# Tuning a minibinder along a β-strand of a DUF1883 protein

A phenylalanine in the middle of an aromatic-rich β-strand was the landmark of this site on the DUF1883 domain-containing protein from *Alkalicoccus*.

Target sequence: MAQKQLYRYLREGDTLEVDADDEVQVYLMDLTNFRKYQSSQSFFRYGGKITRSPSRIKVPKTGPWYIVVNSSEHRKKPVHYTISFI

Starting 66-residue minibinder: MTIKEIFEEIVGKNRRIVIEYEDKDGEKQIAELDYKKDEDAEEVYQEFKKYIDPESIKKYKVYGLN

The two are predicted to dock like this:
């Protein structure tokens, strides 16, 4: 499982549109829950496994967000995905 | 995609609550909540569901119950 983290200021109503050619999990966490995630506490995240392509995650509140992407790794076929902000 | 299909792919995962809700535009959204082995899943759900409008929640499913 490969992971990429992005930090981005987003506005309420923005949409993350995710396209992927294989299994990808995309999560959106505020700072509070990202810190809980890092410290092995119970925490909350928006998003999940992408079950269709494209999938859309709605940003619920204006502010800074961590976007965490987990992708399957295969020895010979990397997962290609894009995240668009619309 | 339905919450049922998402739950089927998550079966067997760590302690997690998967929530299906409707955003302000009426579109289906998913959220997840991880809870610890020594925590009561229902209490954790009640604490964290505040991140979502309670009236927008369509269903949730708890995984990893002991």
């Amino acid at each position: 499982m490969a992971q990429k983290q992005l930090y981005r200021y987003l506005r309420e109503g923005d949409t993350l549109e995710v396209d992927a050619d294989d299994e990808v999990q995309v999560y959106l966490m505020d700072l509070t829950n990202f810190r809980k995630y890092q410290s092995s506490q119970s925490f909350f995240r928006y998003g999940g496994k992408i079950t269709r392509s494209p999938s859309r995650i709605k940003v619920p509140k204006t502010g800074p967000w961590y976007i965490v992407v987990n992708s399957s790794e295969h020895r010979k076929k990397p997962v290609h995905y894009t995240i668009s902000f619309i | 995609m339905t919450i049922k299909e998402i739950f089927e792919e998550i079966v067997g995962k760590n302690r997690r609550i998967v929530i299906e809700y409707e955003d302000k535009d009426g579109e289906k959204q998913i959220a997840e909540l991880d809870y610890k082995k020594d925590e009561d899943a229902e209490e954790v759900y009640q604490e964290f569901k505040k991140y979502i409008d309670p009236e927008s929640i369509k269903k949730y499913k708890v995984y990893g119950l002991n």

All structures and outcomes here were computed predictions, not laboratory measurements.

At the start, that residue, target Phe44, touched binder Ala31, Leu33, Phe48, Tyr51 and Ile52. The binder's second strand paired with the target through backbone hydrogen bonds from Ile30, Glu32 and Asp34 to target Gly47, Arg45 and Phe43. Each trial altered the best design so far, called the template, and was compared with it.

## Trial 1: I6M/K36N/Y51W

For the binder carrying I6M/K36N/Y51W, predicted association was disfavored relative to the template. On the binder's second helix, Trp51 still contacted target Phe44 but lost tyrosine's hydrogen bond to target Asn33, a plausible cost. Binder loop residue 36 traded packing against target Gln41 for a bond to the Ser40 backbone, while binder position 6 stayed outside the interface.

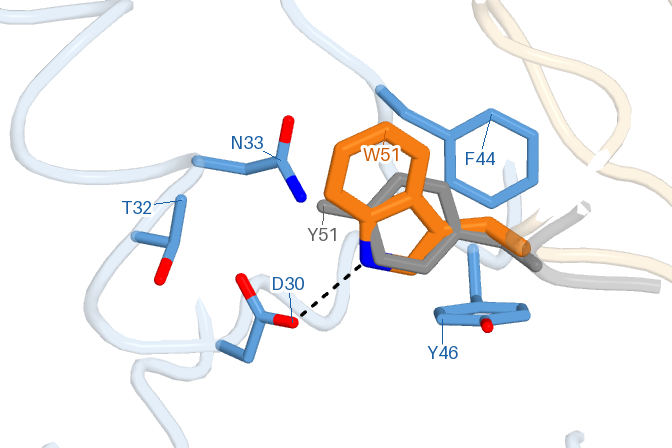
Y51W, with the old side chain gray, the new one orange, and target residues including Asn33 and Phe44 blue. Here and below, any dashes link polar atoms that lie close in one sampled model; the description keeps to bonds found in a majority of the models.

## Trial 2: D34S/Y51I

D34S/Y51I was predicted to be strongly affinity-reducing. Binder Ser34 preserved strand pairing but gave up the salt bridge to target Arg45. Binder Ile51 only grazed target Tyr46, abandoning Asn33 and Phe44. A short, branched side chain probably could not span the surface that tyrosine covered.

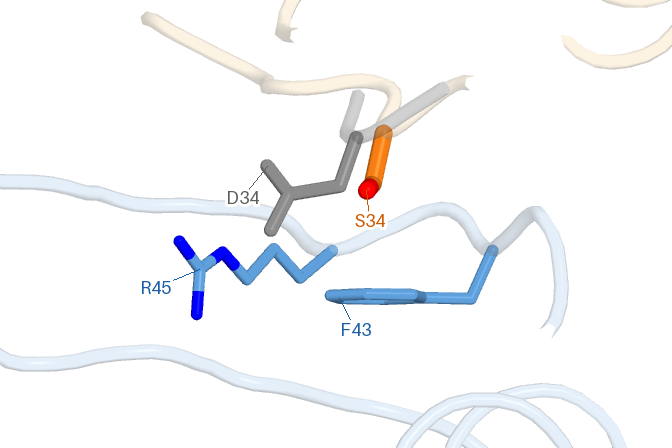
D34S beside target Phe43 and Arg45.

## Trial 3: Q29E/A31N

Introducing Q29E/A31N sharply lowered predicted binding, and no reliable complex emerged. Binder Gln29 had hydrogen-bonded to the backbone of target Arg56 and Lys58, and glutamate lacks its donor group. Asn31 put a polar amide where the binder's alanine had met target Phe44. Either replacement could have unsettled the strand.

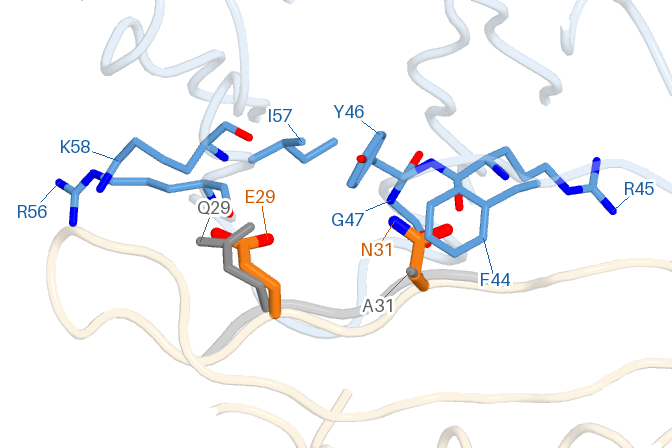
Q29E/A31N laid onto the earlier pose, near target Phe44, Arg56 and Lys58.

## Trial 4: D34N/E39Q/K50E

In silico, the D34N/E39Q/K50E variant's affinity improved, and it became the template. In a binder loop, Glu39 had bonded only to target Ser42, whereas Gln39 packed against and hydrogen-bonded to both Gln41 and Ser42. This may have outweighed binder position 34 losing its salt bridge to target Arg45. Binder Glu50 made no lasting contact, while Glu27 gained a salt bridge to target Lys58.

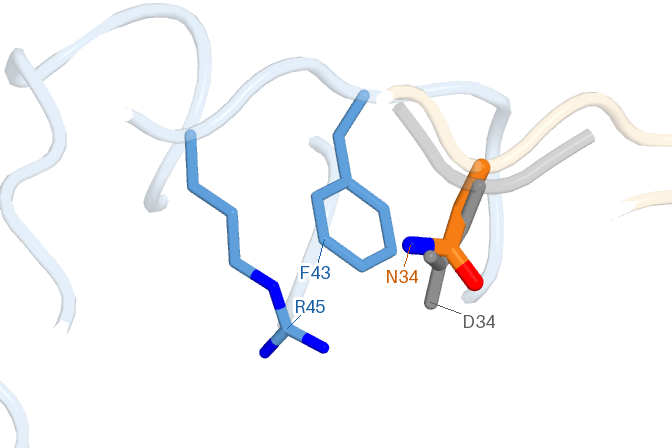
D34N beside target Phe43 and Arg45.

## Trial 5: K24Y/Y51W

Swapped into the template, K24Y/Y51W severely impaired modelled binding, leaving the binder's placement uncertain. The replacements removed binder Lys24, the salt-bridge partner of target Glu12, and Tyr51, which in this template hydrogen-bonded to target Asp30 and Asn33. Either loss could have mattered.

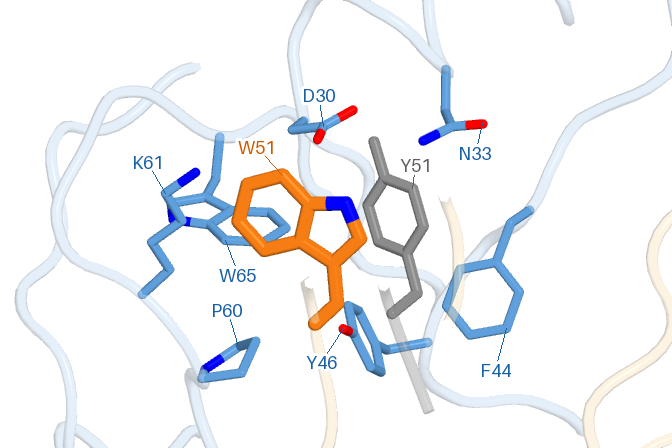
Y51W overlaid on the earlier pose, near target Asp30, Asn33, Phe44 and Tyr46.

## Trial 6: Y35N/K36N/Y51V

The Y35N/K36N/Y51V replacements greatly reduced predicted affinity. Binder Asn35 and Asn36 made hydrogen bonds within the target's Gln41–Ser42 loop. However, binder Val51 rested against target Tyr46 and Pro60 without tyrosine's hydrogen bonds or Phe44 contact, and binder Glu32 let go of target Tyr27. The loop contacts apparently could not compensate.

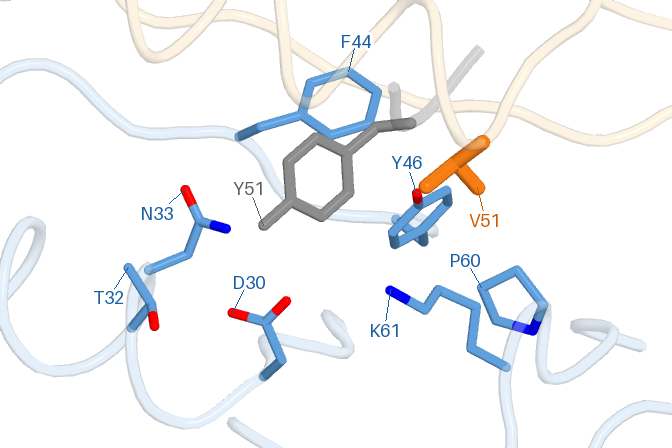
Y51V among target Asn33, Phe44, Tyr46 and Pro60.

## Trial 7: Y21W/E32F

With Y21W/E32F, computed association was heavily disfavored, and no dependable pose was found. Binder Glu32 had hydrogen-bonded to target Tyr27 and paired its charge with Arg45, neither of which a phenyl ring can do. Binder Trp21 also added bulk where the first strand had met target Tyr46.

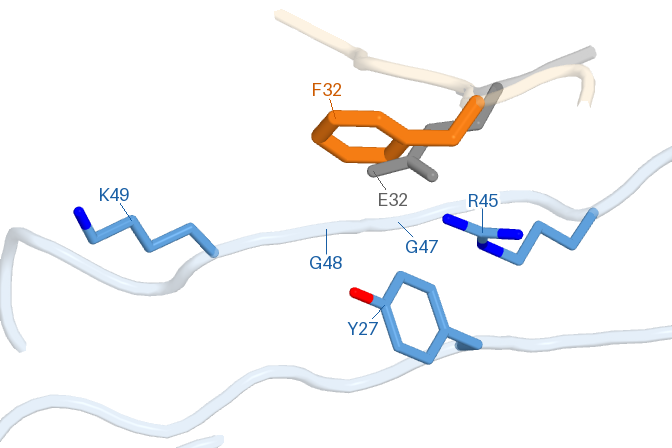
E32F near target Tyr27 and Arg45.

## Trial 8: I30T/Y45M

The prediction for I30T/Y45M was affinity-enhancing, and both replacements entered the template. Binder Thr30 kept the backbone bond and packing with target Gly47 but no longer touched Gly48. Binder position 45, on the second helix, had no stable target contact before or after. Threonine suits β-strands and is more polar than isoleucine, but the contacts did not clearly explain the gain.

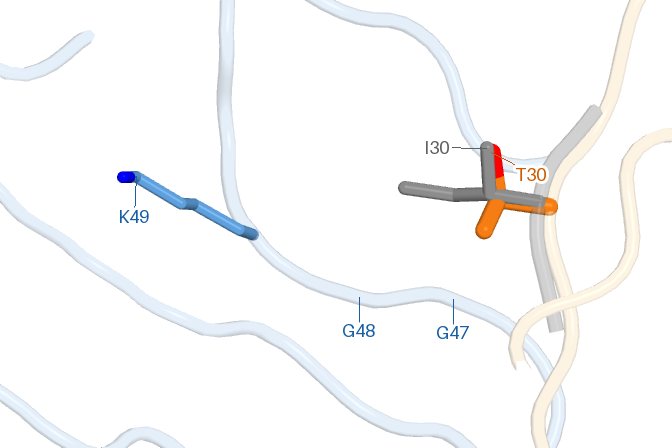
I30T beside target Gly47, Gly48 and Lys49.

## Trial 9: T30N/Y35F/Y51R

Introducing T30N/Y35F/Y51R lowered predicted binding. Binder Arg51 still lay against target Phe44 but reproduced none of tyrosine's hydrogen bonds. Binder Asn30 retained only the backbone bond to target Gly47, and position 35 remained marginal, so the losses at 30 and 51 were the likelier causes.

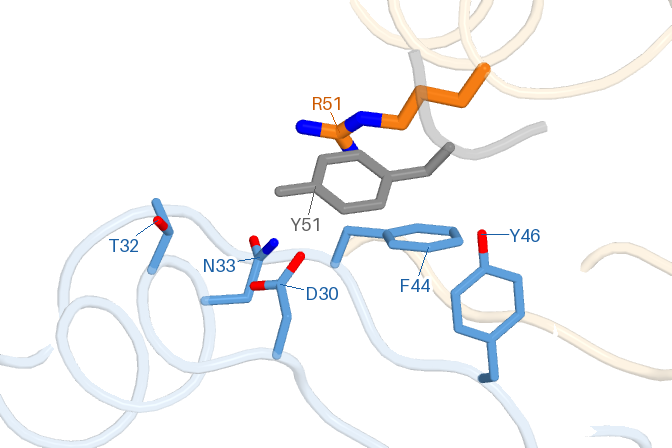
Y51R near target Asp30, Asn33, Phe44 and Tyr46.

## Trial 10: K36R/Y51R

In silico, the K36R/Y51R variant's affinity declined steeply. Binder Arg51 lost tyrosine's contacts and sat near target Lys36, where like charges probably repelled. The binder's own Arg36 touched target Gln41 but lost the hydrogen bonds to Ser40 and Ser42.

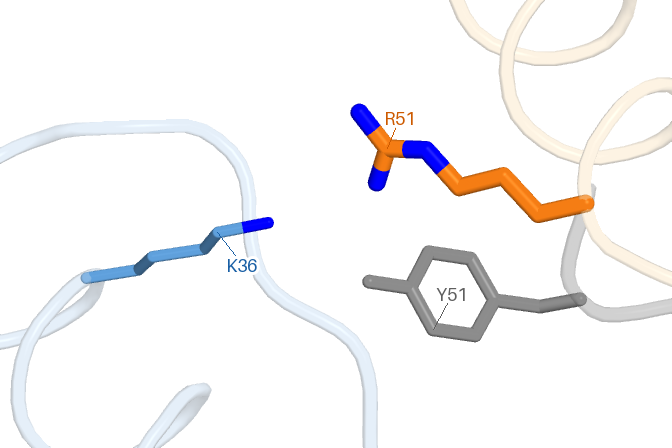
Y51R near target Lys36, with the old binder laid onto the new pose.

## Trial 11: T30I/L33Q/N34L

Swapping in T30I/L33Q/N34L did not appreciably alter modelled binding, so the template stayed. Binder Ile30 and Leu34 maintained pairing with target Gly47 and Phe43, while Gln33 bonded to the target's Phe43 backbone and contacted Phe44. Main-chain bonds can survive side-chain changes, which may explain the tolerance.

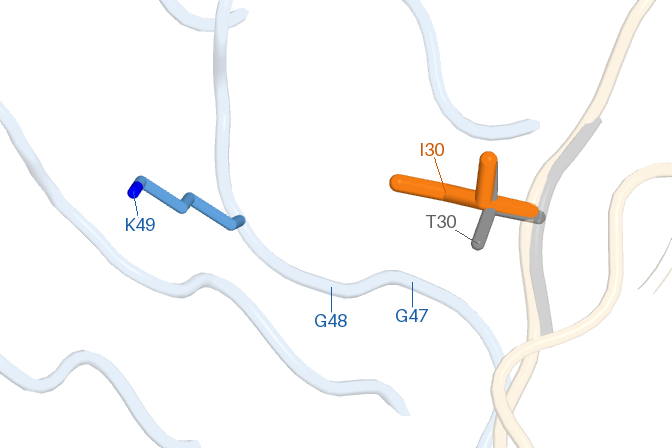
T30I beside target Gly47, Gly48 and Lys49.

## Trial 12: D23N/A31V

The D23N/A31V replacements greatly reduced expected affinity. Neutralizing binder Asp23 removed a salt bridge to target Lys58, and the bridge from binder Glu27 also vanished. Binder Val31 still touched target Phe44 and Tyr46, though its extra bulk may have strained the fit. The two effects could not be separated.

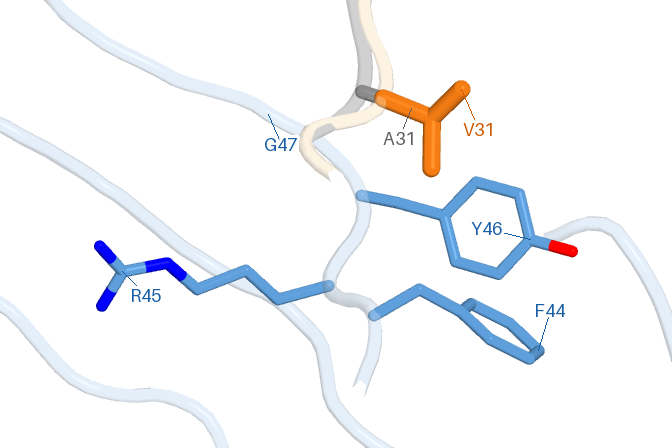
A31V against target Phe44 and Tyr46.

## Trial 13: D23L/Q29E/Y35W

For the binder carrying D23L/Q29E/Y35W, predicted association was strongly disfavored, with no trustworthy binding arrangement. Binder Asp23 and Gln29 had held target Lys58 by its charge and its backbone, respectively, so that anchor was probably disrupted. Binder Tyr35 had only brushed target Ser42.

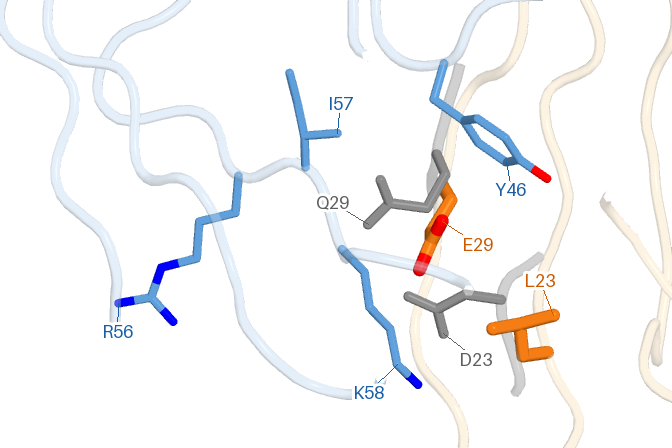
D23L/Q29E near target Arg56, Ile57 and Lys58.

## Trial 14: Y35F/Q39D/Y51I

Y35F/Q39D/Y51I was computed to be affinity-reducing. Binder Asp39, shorter than glutamine, lost hold of target Gln41 and Ser42. Binder Ile51 found packing against target Phe44, Pro60 and Lys61 but made no hydrogen bonds, and binder Phe35 stayed peripheral. The new packing seemed a poor exchange for the polar contacts.

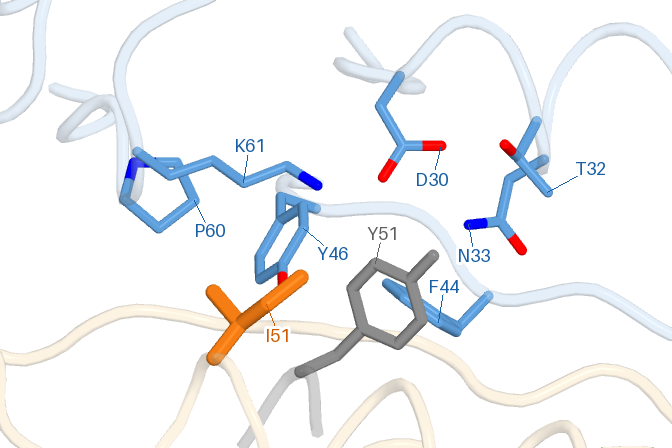
Y51I among target Phe44, Tyr46, Pro60 and Lys61.

## Trial 15: A31L/Y51N

Introducing A31L/Y51N sharply lowered modelled binding. Binder Asn51 retained hydrogen bonds to target Asn33 and Tyr46 but lost Asp30. Binder Leu31 kept alanine's partners, yet salt bridges from binder Lys24 and Glu27 disappeared, suggesting that the binder had shifted.

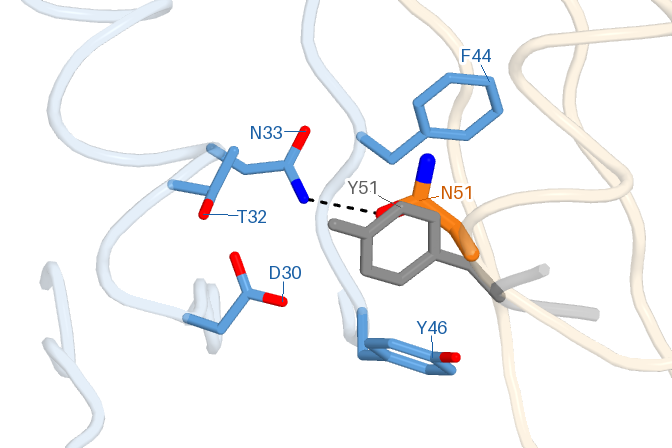
Y51N near target Asp30, Asn33, Phe44 and Tyr46.

## Trial 16: N34D/Q39E

In silico, the N34D/Q39E variant's affinity was on par with the template, which was retained. Binder Glu39 kept most of glutamine's contacts, losing the hydrogen bond to target Gln41, and binder Asp34 did not recover its salt bridge. Reversing these two replacements from trial 4 thus cast doubt on crediting that gain to the amides alone.

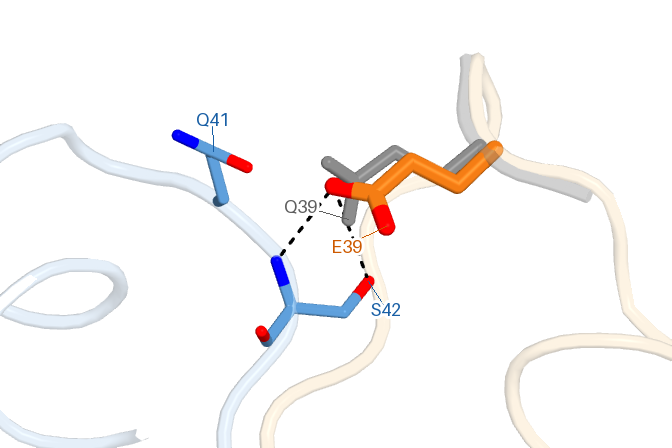
Q39E beside target Gln41 and Ser42.

## Trial 17: D25I/N34A

Placed in the template, D25I/N34A impaired predicted binding. Binder loop residue Ile25 could not replace aspartate's salt bridge to target Lys58, a likely cost. Binder Ala34 preserved the contacts with target Phe43, although binder Gln39 lost its grip on target Gln41.

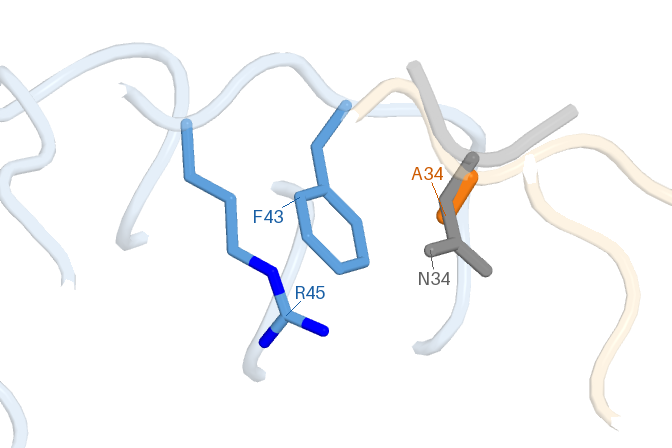
N34A beside target Phe43 and Arg45.

## Trial 18: A31W/E32L/K36T

The A31W/E32L/K36T replacements drastically reduced computed affinity, and the binder could not be placed reliably. Binder Trp31 was probably too large for alanine's space against target Phe44 and Tyr46. Binder Leu32 lacked the carboxylate that had engaged target Tyr27 and Arg45, and binder Thr36 offered less reach toward target Ser40.

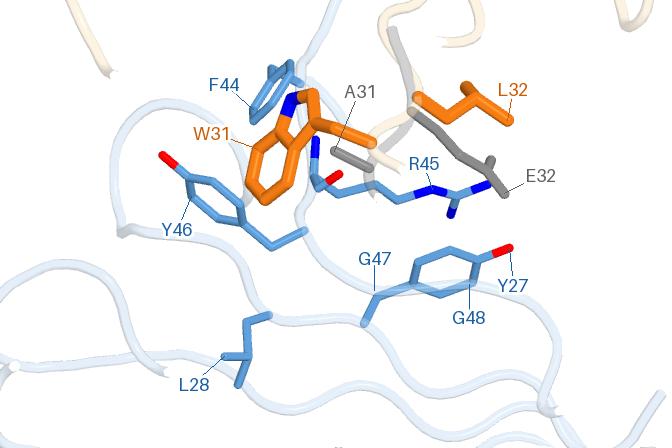
A31W/E32L laid onto the earlier pose, near target Tyr27, Phe44, Arg45 and Tyr46.

## The resulting design

The best design came from trial 8. It carried I30T/D34N/E39Q/Y45M/K50E and was predicted to bind far better than the start, with a confidently modelled interface.

Final sequence: MTIKEIFEEIVGKNRRIVIEYEDKDGEKQTAELNYKKDQDAEEVMQEFKEYIDPESIKKYKVYGLN

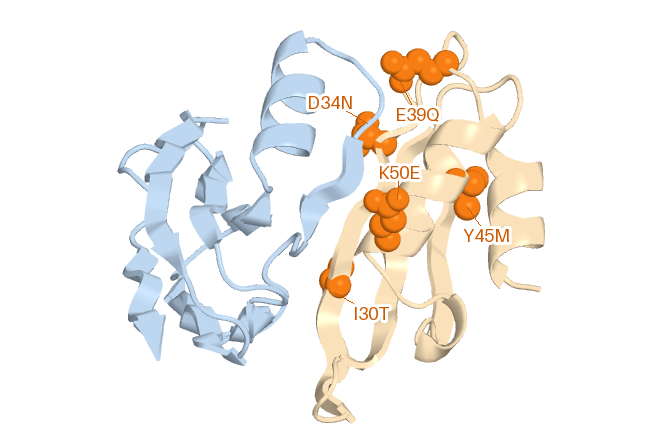
The final complex, with the target pale blue, the binder pale orange and side chains differing from the start as orange spheres.

## What this target wants from a binder

The predictions favored a binder strand paired with target Phe43, Arg45 and Gly47, carrying a small alanine at 31 and a glutamate at 32 for target Tyr27 and Arg45. They favored tyrosine at binder position 51, combining ring packing on target Phe44 with hydrogen bonds to Asp30 and Asn33. Target Lys58 was best served by binder Gln29 and acids at 23, 25 and 27, and the target's Ser40–Ser42 loop by binder Lys36 and a glutamine or glutamate at 39.

Binder positions 30, 33 and 34 tolerated some variety. Designs that enlarged Ala31, replaced Tyr51, made position 32 hydrophobic, charged position 29 or removed Asp23 or Asp25 were all disfavored, although each such replacement was tested only alongside others.